User: The target is an HPF/RaiA family ribosome-associated protein from Mycoplasmoides: MTNLNLQIRWKNMDKDVLAEEYFYNKITKLLDFNFVNVDEKFKAEITYYAKSNKYKSSLSFAIKGRPDVHAKSNEYSNLQHSINELVEKTLDQLRRIKTQFKNN

The starting binder is an antibody Fv, with each chain numbered sequentially: VH: EVQLQQSGPDLVKPGASVKISCKTSGYTFTNYIMHWVKQSHGKSLEWIGGISPELGYASYNQKFKDKATMTVDKSSSTGYMELRSLTSEDSAVYYCTRGEFKKRSGNGLSYWGQGTLVTVSS VL: DIQMTQTTSSLSASLGDRVTITCSASQGISNYLNWYQQKPDGTVKLLIYYASRLQSGVPSRFSGSGSGTDYSLTISNLEPEDIATYYCQQSYSLPLTFGGGTKLEIK

In silico complex, binder last:
């Protein structure tokens, strides 16, 4: 039922349909934060590095009353591990922002 | 050499369950998705689902969501698929296969197990 | 779900022939189209991925072409070991779906 606007740029690789589904499902948790608007565009990039045979992912989106959120994963040989780290880092940022709103 | 070795054929009764194994070798198990495919007699191939061994995340074809459960054992580099509440419609050959998601793979299913025949008898 | 159609279910050809097997999708799939060979013993092998890319270890007599909704697999010099059923499959969206197959026989 989530109507999240996720745009993924696949750099130096083909679209990976399971990774796309995994990413989409993982980032729906970002909507648990009331300052994250479902109508925002979530911009992601997944990059393959041929020389190291590794992947990196990134995510950017706007939030209410604050500068845009930007997160990046480390490089991993497993793409879904890259996505998992990215989402956890994003959730960690949002949790810190939520605490700031409560204390203000 | 990449190999996917499946468990042998099963003859099972309606209402029972069966668990098919797919032991892998020749590659890093956790770096690739394991997919499962059904082929009924005289019919085409149907994608059941795929599972990430690293994360345990599974994606199912909605048609099989209530029929199949995929799991993995990272320590033995083995994937499993359990089929439950078996009926004659579940009689088929079942394949495990390795998905290619690296480096311009087209999401191809690059290596296949030999298939496991499941026969559901009355 | 994206339906994949192989209208020719069976095809007979002579050794040395050039054979073309076609496949169509119910919507555009942006070249996310793969071809598989299934031998009579049930062995399945990836031949072509991303419409036209040859899988490692596959003879160069196999080639793929097409775009949008319409794709083809060509065997340029039919060999006896090419007796098999050939399946197309889209990987543009989930669920992954296969064509009905084209059985190739030698005359």
């Amino acid at each position: 039922m989530t109507n999240l606007n996720l745009q993924i740029r696949w750099k130096n690789m083909d679209k990976d349909v399971l990774a796309e589904e995994y990413f989409y499902n993982k980032i729906t948790k970002l909507l648990d934060f009331n300052f994250v608007n479902v109508d925002e565009k979530f911009k992601a990039e997944i990059t393959y590095y041929a020389k190291s045979n590794k992947y990196k992912s990134s995510l950017s989106f706007a939030i209410k009353g604050r500068p845009d959120v930007h997160a990046k994963s480390n490089e991993y040989s497993n793409l879904q591990h890259s996505i998992n780290e990215l989402v956890e880092k994003t959730l960690d940022q949002l949790r810190r922002i939520k605490t700031q709103f409560k204390n203000n | 050499e990449v190999q996917l070795q499946q468990s042998g054929p099963d003859l099972v009764k309606p209402g029972a369950s069966v668990k098919i194994s797919c032991k892998t070798s020749g590659y890093t198990f956790t770096n690739y998705i394991m997919h499962w495919v059904k082929q009924s007699h005289g019919k085409s191939l149907e994608w059941i689902g795929g599972i990430s061994p690293e994360l345990g995340y599974a994606s199912y074809n909605q048609k099989f969501k209530d029929k199949a459960t995929m799991t993995v054992d990272k320590s033995s580099s083995t994937g499993y698929m359990e089929l439950r509440s078996l009926t004659s419609e579940d009689s088929a050959v079942y394949y495990c296969t390795r998905g290619e998601f690296k480096k311009r793979s087209g999401n191809g299913l690059s290596y296949w197990g030999q298939g496991t025949l499941v026969t559901v008898s009355s | 779900d994206i339906q994949m159609t192989q209208t020719t279910s069976s095809l007979s050809a002579s050794l040395g022939d050039r054979v073309t097997i076609t496949c169509s999708a119910s919507q555009g799939i942006s070249n996310y189209l793969n071809w598989y060979q299934q031998k009579p013993d049930g062995t399945v092998k990836l031949l072509i991925y991303y419409a036209s890319r040859l899988q490692s270890g596959v003879p160069s007599r196999f080639s793929g072409s097409g775009s949008g909704t319409d794709y083809s697999l060509t065997i340029s010099n039919l060999e006896p070991e090419d007796i098999a059923t050939y399946y197309c499959q889209q990987s543009y969206s989930l669920p992954l779906t296969f064509g009905g197959g084209t059985k190739l026989e030698i005359k």

Where is the site?

Advisor: It spans the target's loop from Asn12 to Asp16, the helix carrying Val17, Leu18, Glu21, Tyr22 and Asn25, strand residues Tyr48 and Tyr55, and a patch at Asn78, Gln80 and His81. All structures and binding outcomes here come from computer prediction, not measurement.

User: Would I regret ordering light L94Y?

Advisor: Probably; predicted binding gets far worse. Light Leu94, in CDR-L3, rests against the target's Val17, Leu18 and Glu21. With tyrosine the complex has no reliable placement, perhaps because a rigid, polar-tipped ring cannot fit this largely hydrophobic spot.

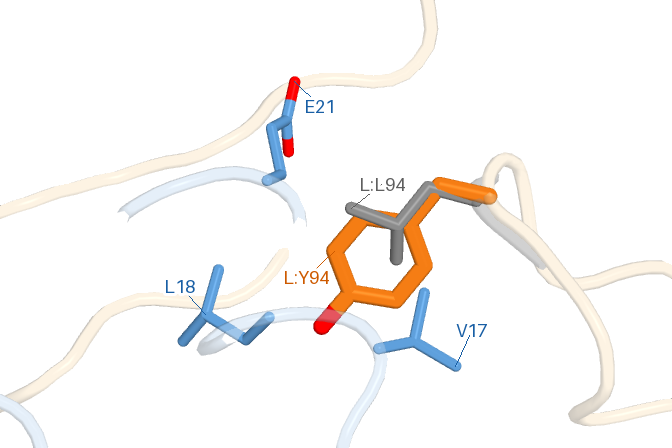
Light L94Y beside target Val17, Leu18 and Glu21, with the old side chain gray, the new one orange and target residues blue. The close-ups each come from a single predicted structure, whose polar contacts are dashed; some don't hold up in repeat predictions, and the text doesn't count them.

User: What does heavy R104E do to the interaction?

Advisor: Nothing notable; the predicted interaction holds. In CDR-H3, arginine only grazes the target's Met13 and Asp14, and glutamate makes no lasting contact. Light Tyr92 also stops leaning on target Lys15. Tolerating a charge reversal suggests that position 104 is peripheral, so the starting design stays.

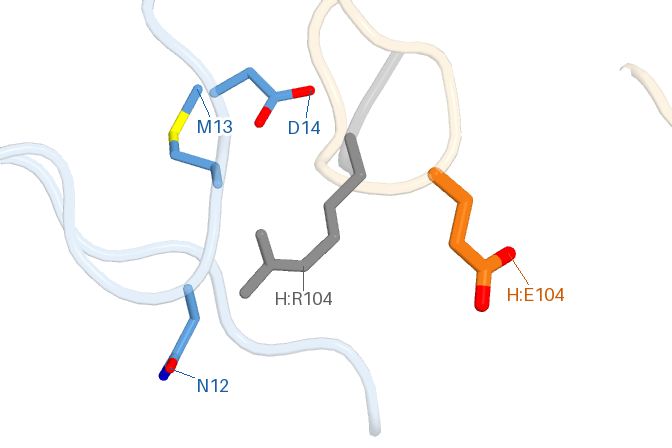
Heavy R104E near target Asn12, Met13 and Asp14.

User: Do heavy Y57F and F101L undermine what the best design so far does well?

Advisor: No, the candidate keeps pace in the predictions, and is not adopted. In CDR-H2, Phe57 keeps the ring contact with target Tyr22 but lacks the hydroxyl that hydrogen-bonded to Glu21 and Asn25. In CDR-H3, Phe101 lay against target Asp16, while leucine just brushes Met13, Asp16 and Tyr55. Hydrogen bonds to target Gln80 and His81 also go, so these polar links seem dispensable, unless the mutations offset each other.

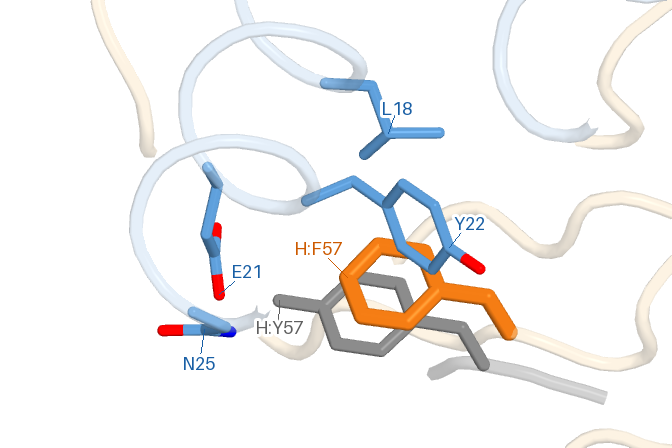
Heavy Y57F with target Leu18, Glu21, Tyr22 and Asn25.

User: Would heavy S105N be a step backward?

Advisor: No, the predicted result is more like standing still. Heavy Ser105 hydrogen-bonds through its backbone to target Asp14, whereas asparagine has no persistent contact. That bond apparently matters little here, and serine stays.

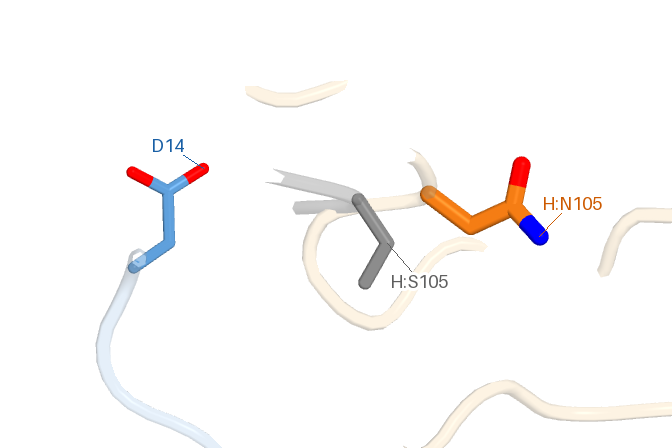
Heavy S105N beside target Asp14.

User: After light Y32R, Y92F and L94N, does the antibody bind more or less avidly?

Advisor: Far less avidly, the predictions say, with no dependable arrangement of the complex. Light Tyr32, in CDR-L1, covered target Asp14 and Lys15 and hydrogen-bonded to the Lys15 backbone. Light Tyr92 also held Lys15, and Leu94 met the helix. Arginine might repel Lys15, and asparagine is a poor partner for Val17 and Leu18, but no mutation can be blamed individually.

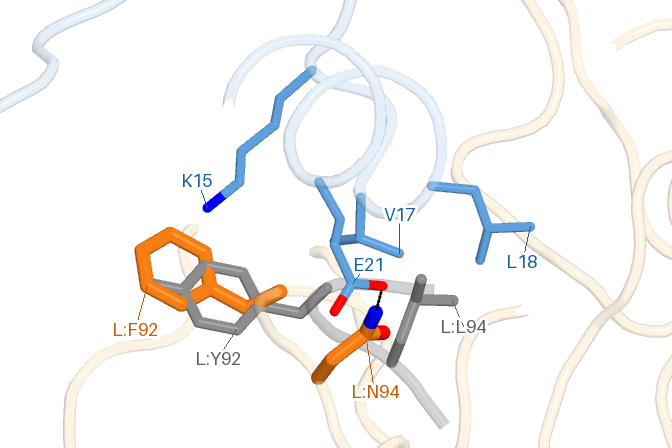
Light L94N and Y92F with target Lys15, Val17, Leu18 and Glu21.

User: True or false: heavy S59L would boost affinity.

Advisor: False; predicted affinity stays level. In CDR-H2, leucine trades serine's hydrogen bond to target Glu21 for packing against Leu18 and Glu21. Heavy Lys103 gains a backbone bond to target Asp14, while heavy Tyr57 loses its hydrogen bonds and heavy Asn107 its link to Lys15. Gains and losses may cancel, and the starting design remains.

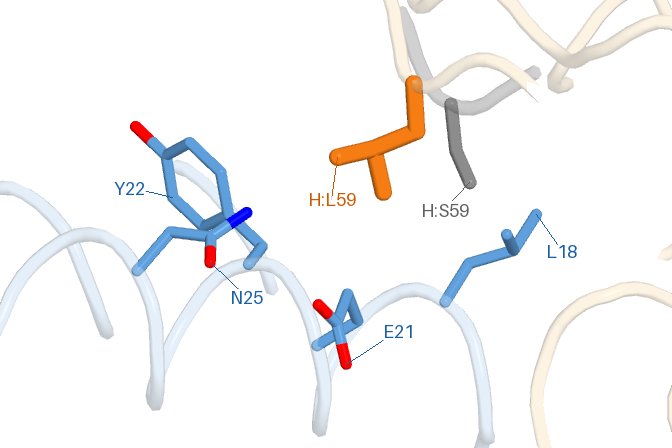
Heavy S59L with target Leu18, Glu21, Tyr22 and Asn25.

User: Are heavy Y57E and N107L an order I'd regret?

Advisor: Probably; modelled binding is much worse, and no trustworthy pose emerges. Glutamate removes the ring that met target Tyr22 and brings negative charge toward Glu21. Leucine cannot make the side-chain hydrogen bonds that heavy Asn107, in CDR-H3, formed with the backbone of target Lys15 and Val17. Either could be responsible.

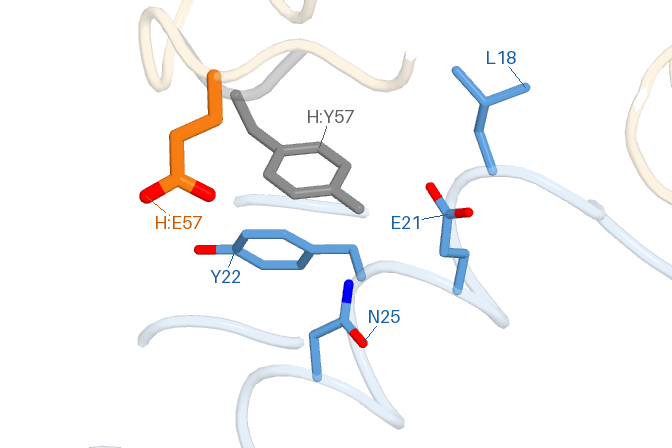
Heavy Y57E laid onto the earlier design's pose, with target Leu18, Glu21, Tyr22 and Asn25.

User: Say what heavy G106R does to the interaction.

Advisor: It greatly loosens the predicted interaction, leaving the antibody's placement uncertain. Heavy Gly106 bonded to target Asp14 through its backbone. Although arginine complements that aspartate in charge, this turn of CDR-H3 probably needs glycine's small size or flexibility.

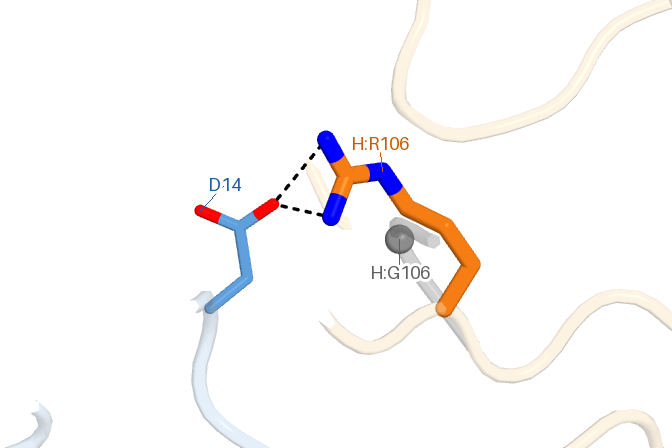
Heavy G106R beside target Asp14.

User: Do heavy L55G and N107V, with light Y92S, undermine the best design so far?

Advisor: Yes, severely in the predictions, which give no convincing complex. Glycine removes the CDR-H2 side chain that lay against target Tyr22 and Gln80. Valine removes the amide that bonded to the target's backbone, and serine removes a ring beside Lys15. Replacing heavy Asn107 with a hydrophobic residue again accompanies a large drop, though never in isolation.

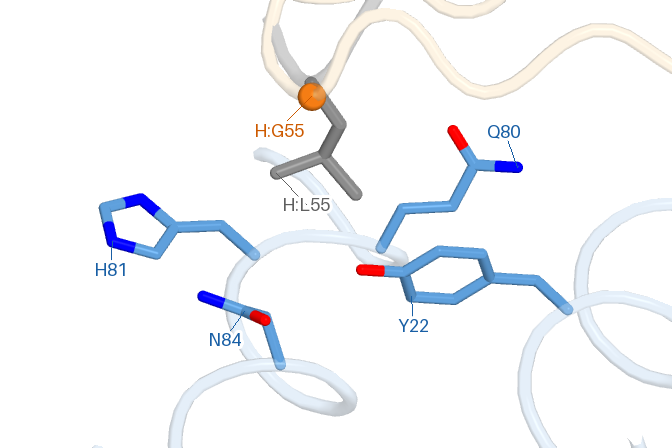
Heavy L55G laid onto the earlier design's pose, with target Tyr22, Gln80, His81 and Asn84.

User: Would heavy F101V set this binder back?

Advisor: No, it is a predicted step forward and becomes the best design so far. Valine sits against target Asp16 as phenylalanine did, while heavy Thr30 and Glu54 lose hydrogen bonds to target Asn78 and His81. The contacts don't explain the gain; a compact, branched side chain may help CDR-H3 settle.

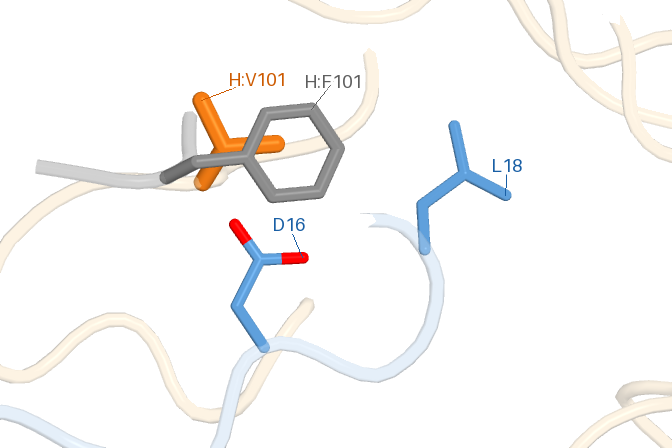
Heavy F101V with target Asp16 and Leu18.

User: With heavy I33V and S105G added, is binding more or less avid?

Advisor: Less avid, as modelled, so neither is kept. In CDR-H1, valine still meets target Leu18, with a shorter side chain than isoleucine. Gly105 only skims target Asp14, and both it and heavy Gly106 lose their backbone bonds to that residue. Heavy Val101 gains one to target Tyr55, but a looser hold on Asp14 may outweigh it.

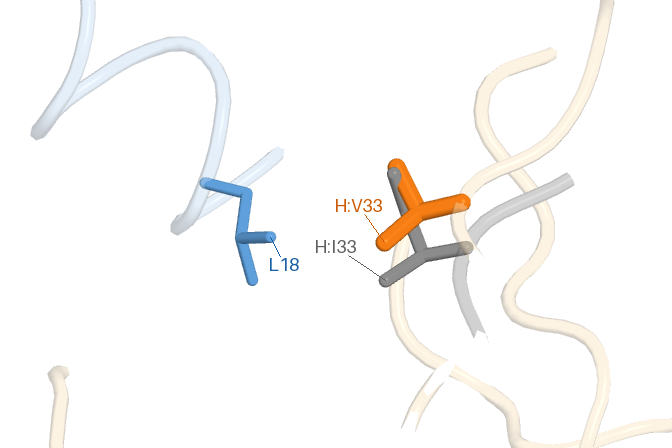
Heavy I33V beside target Leu18.

User: True or false: heavy I33V and G108D, with light Y92S, would raise affinity.

Advisor: True, predicted affinity goes up, and all three carry forward. Light Ser92 keeps the backbone bond to target Lys15, which needs no ring. Heavy Val33 only grazes target Leu18 and Gln80, while heavy His35 gains contact with Leu18. Heavy Gly108 had no regular contact, and aspartate there sits near target Asp14, normally an unfavorable pairing.

CDR-H3 also rearranges its bonds. Heavy Lys103 gains a backbone link to target Asp14 and Gly106 one to Asp16, while Ser105 and Gly106 release Asp14 and Asn107 releases Lys15. This may explain the gain, but no single mutation earns the credit.

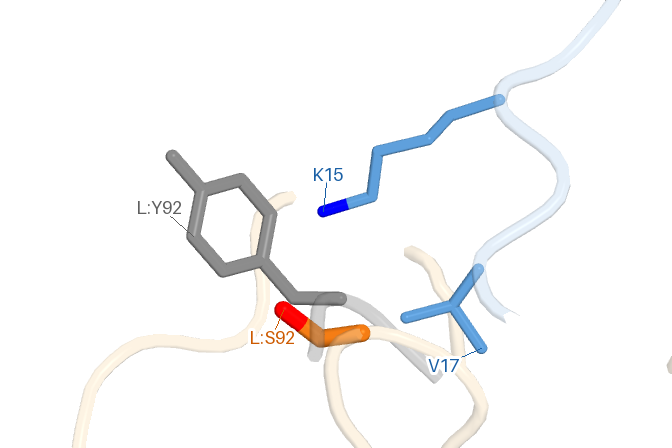
Light Y92S with target Lys15 and Val17.

User: Would I be sorry to order heavy E54Q and K103M?

Advisor: Probably; predicted binding falls sharply and the pose shifts. Gln54, in CDR-H2, touches target Asn78 as glutamate did. Lys103 rested on target Tyr48 and bonded backbone to backbone with Asp14, but methionine only brushes Asn12. Heavy Gly106 and light Tyr32 also lose hydrogen bonds to the target's loop. Losing the lysine is the likelier cause, though it isn't tested alone.

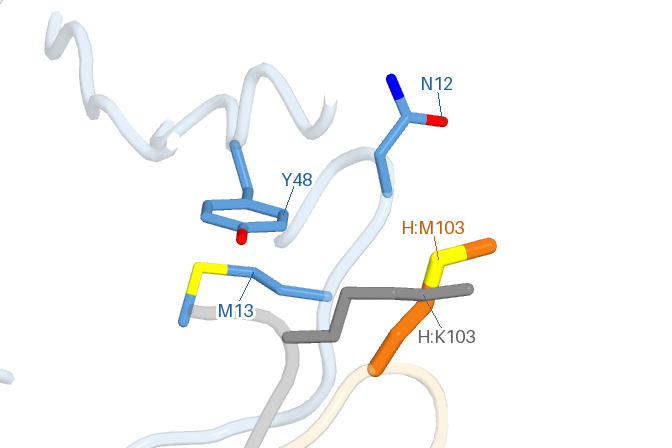
Heavy K103M with target Asn12, Met13 and Tyr48.

User: What do heavy R104K and S105G do to the interaction?

Advisor: They tighten the predicted interaction, giving a new best design so far. Lys104 skims target Asp14 as arginine did. Ser105 had bonded to the backbone of target Lys15, whereas Gly105 bonds through its own backbone to Asp14. Heavy Lys103 gains packing and a hydrogen bond with target Tyr55, Val101 meets Asp16, and Asp108 no longer crowds Asp14. Heavy Leu55 and Gly106 lose contacts with target Tyr22 and Asp16. Glycine may let the loop reseat, but S105G appeared earlier in a poorer candidate, so any benefit seems to depend on context.

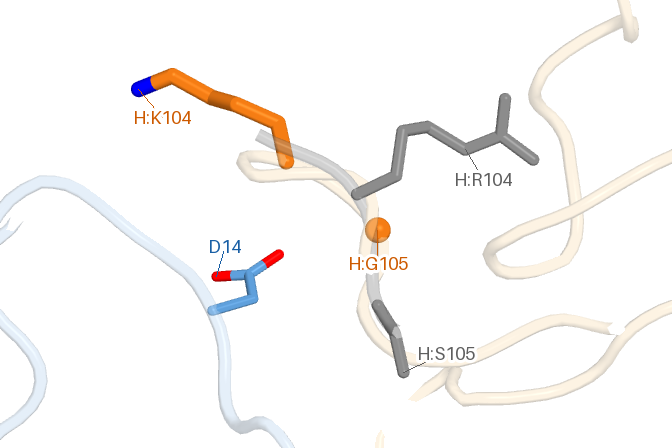
Heavy S105G and R104K beside target Asp14, with the old binder laid onto the new pose.

User: Do heavy K104M and G106S, with light Y32M, undermine the best design so far?

Advisor: Yes, predicted binding is far weaker. Met104 stays at the fringe of target Asp14. Ser106 hydrogen-bonds to Asp16, where glycine only skirted Asp14 and Lys15. Light Met32 keeps tyrosine's contact with target Lys15 but not Asp14. Heavy Lys102 picks up target Tyr48 and Tyr55, while Lys103 loses Met13 and Tyr55. The cause isn't isolated, but the added hydrogen bonds evidently don't compensate.

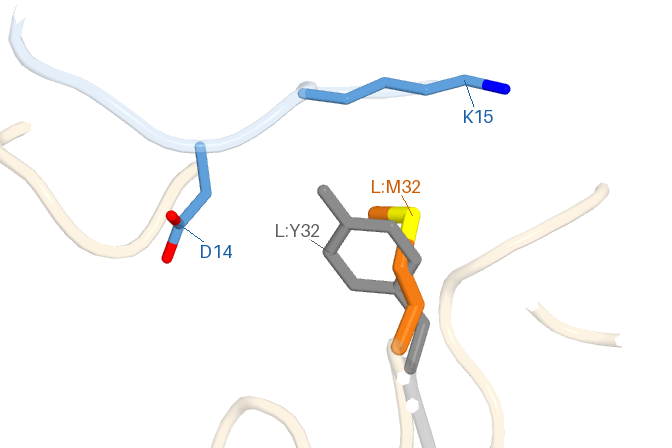
Light Y32M with target Asp14 and Lys15.

User: Would light S91I be a step backward?

Advisor: Yes, predicted binding worsens, so serine stays. Either residue at this CDR-L3 position only grazes target Val17. Heavy Thr30, Trp47 and Leu55 gain contacts, but heavy Val101 loses target Asp16 and Lys103 loses Tyr55. The added bulk may disturb neighboring CDR-H3.

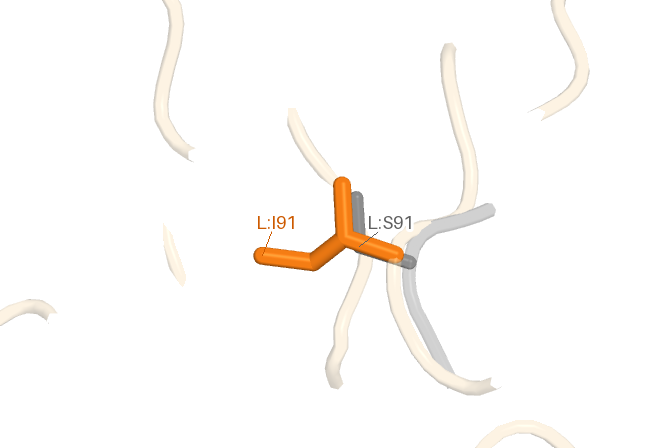
Light S91I, with no target residue close enough to be drawn.

User: Which design is best overall?

Advisor: The one carrying heavy I33V, F101V, R104K, S105G and G108D with light Y92S. It has a confidently modelled interface and is predicted to bind far better than the start: VH: EVQLQQSGPDLVKPGASVKISCKTSGYTFTNYVMHWVKQSHGKSLEWIGGISPELGYASYNQKFKDKATMTVDKSSSTGYMELRSLTSEDSAVYYCTRGEVKKKGGNDLSYWGQGTLVTVSS VL: DIQMTQTTSSLSASLGDRVTITCSASQGISNYLNWYQQKPDGTVKLLIYYASRLQSGVPSRFSGSGSGTDYSLTISNLEPEDIATYYCQQSSSLPLTFGGGTKLEIK

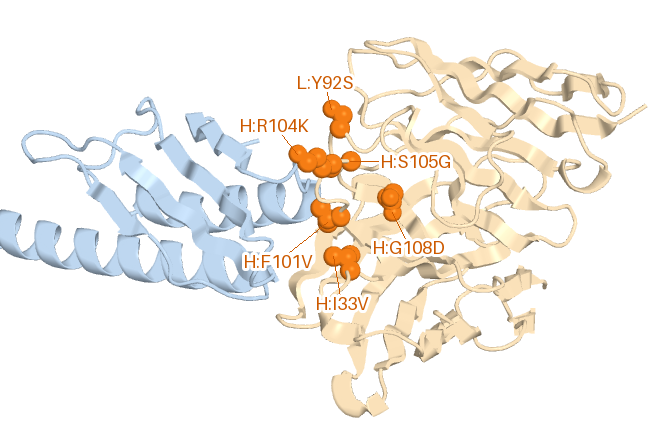
The final complex, with the target pale blue, the binder pale orange and side chains that differ from the start as orange spheres.

User: What does this target want from a binder?

Advisor: The predictions favor a close fit around the target's Asp14 to Asp16 loop. That means compact valine at heavy 101, glycine at 106 and, in this setting, 105, and probably asparagine's amide at 107 and tyrosine's ring at light 32. Heavy Lys103 appears to anchor the loop, reaching target Met13, Asp14, Tyr48 and Tyr55.

On the helix, they favor leucine at light 94 against target Val17 and Leu18, with heavy Val33 and His35 also meeting Leu18. An aromatic ring at heavy 57 suits target Tyr22, and heavy Leu55 covers Gln80 and His81. Heavy 59 and 104 and light 92 tolerate more change.

Avoid bulk at heavy 106 and light 91, and tyrosine at light 94. On less direct evidence, also avoid an acid at heavy 57, hydrophobic replacements at heavy 103 or 107, and giving up the hold on target Tyr55 for hydrogen bonds elsewhere.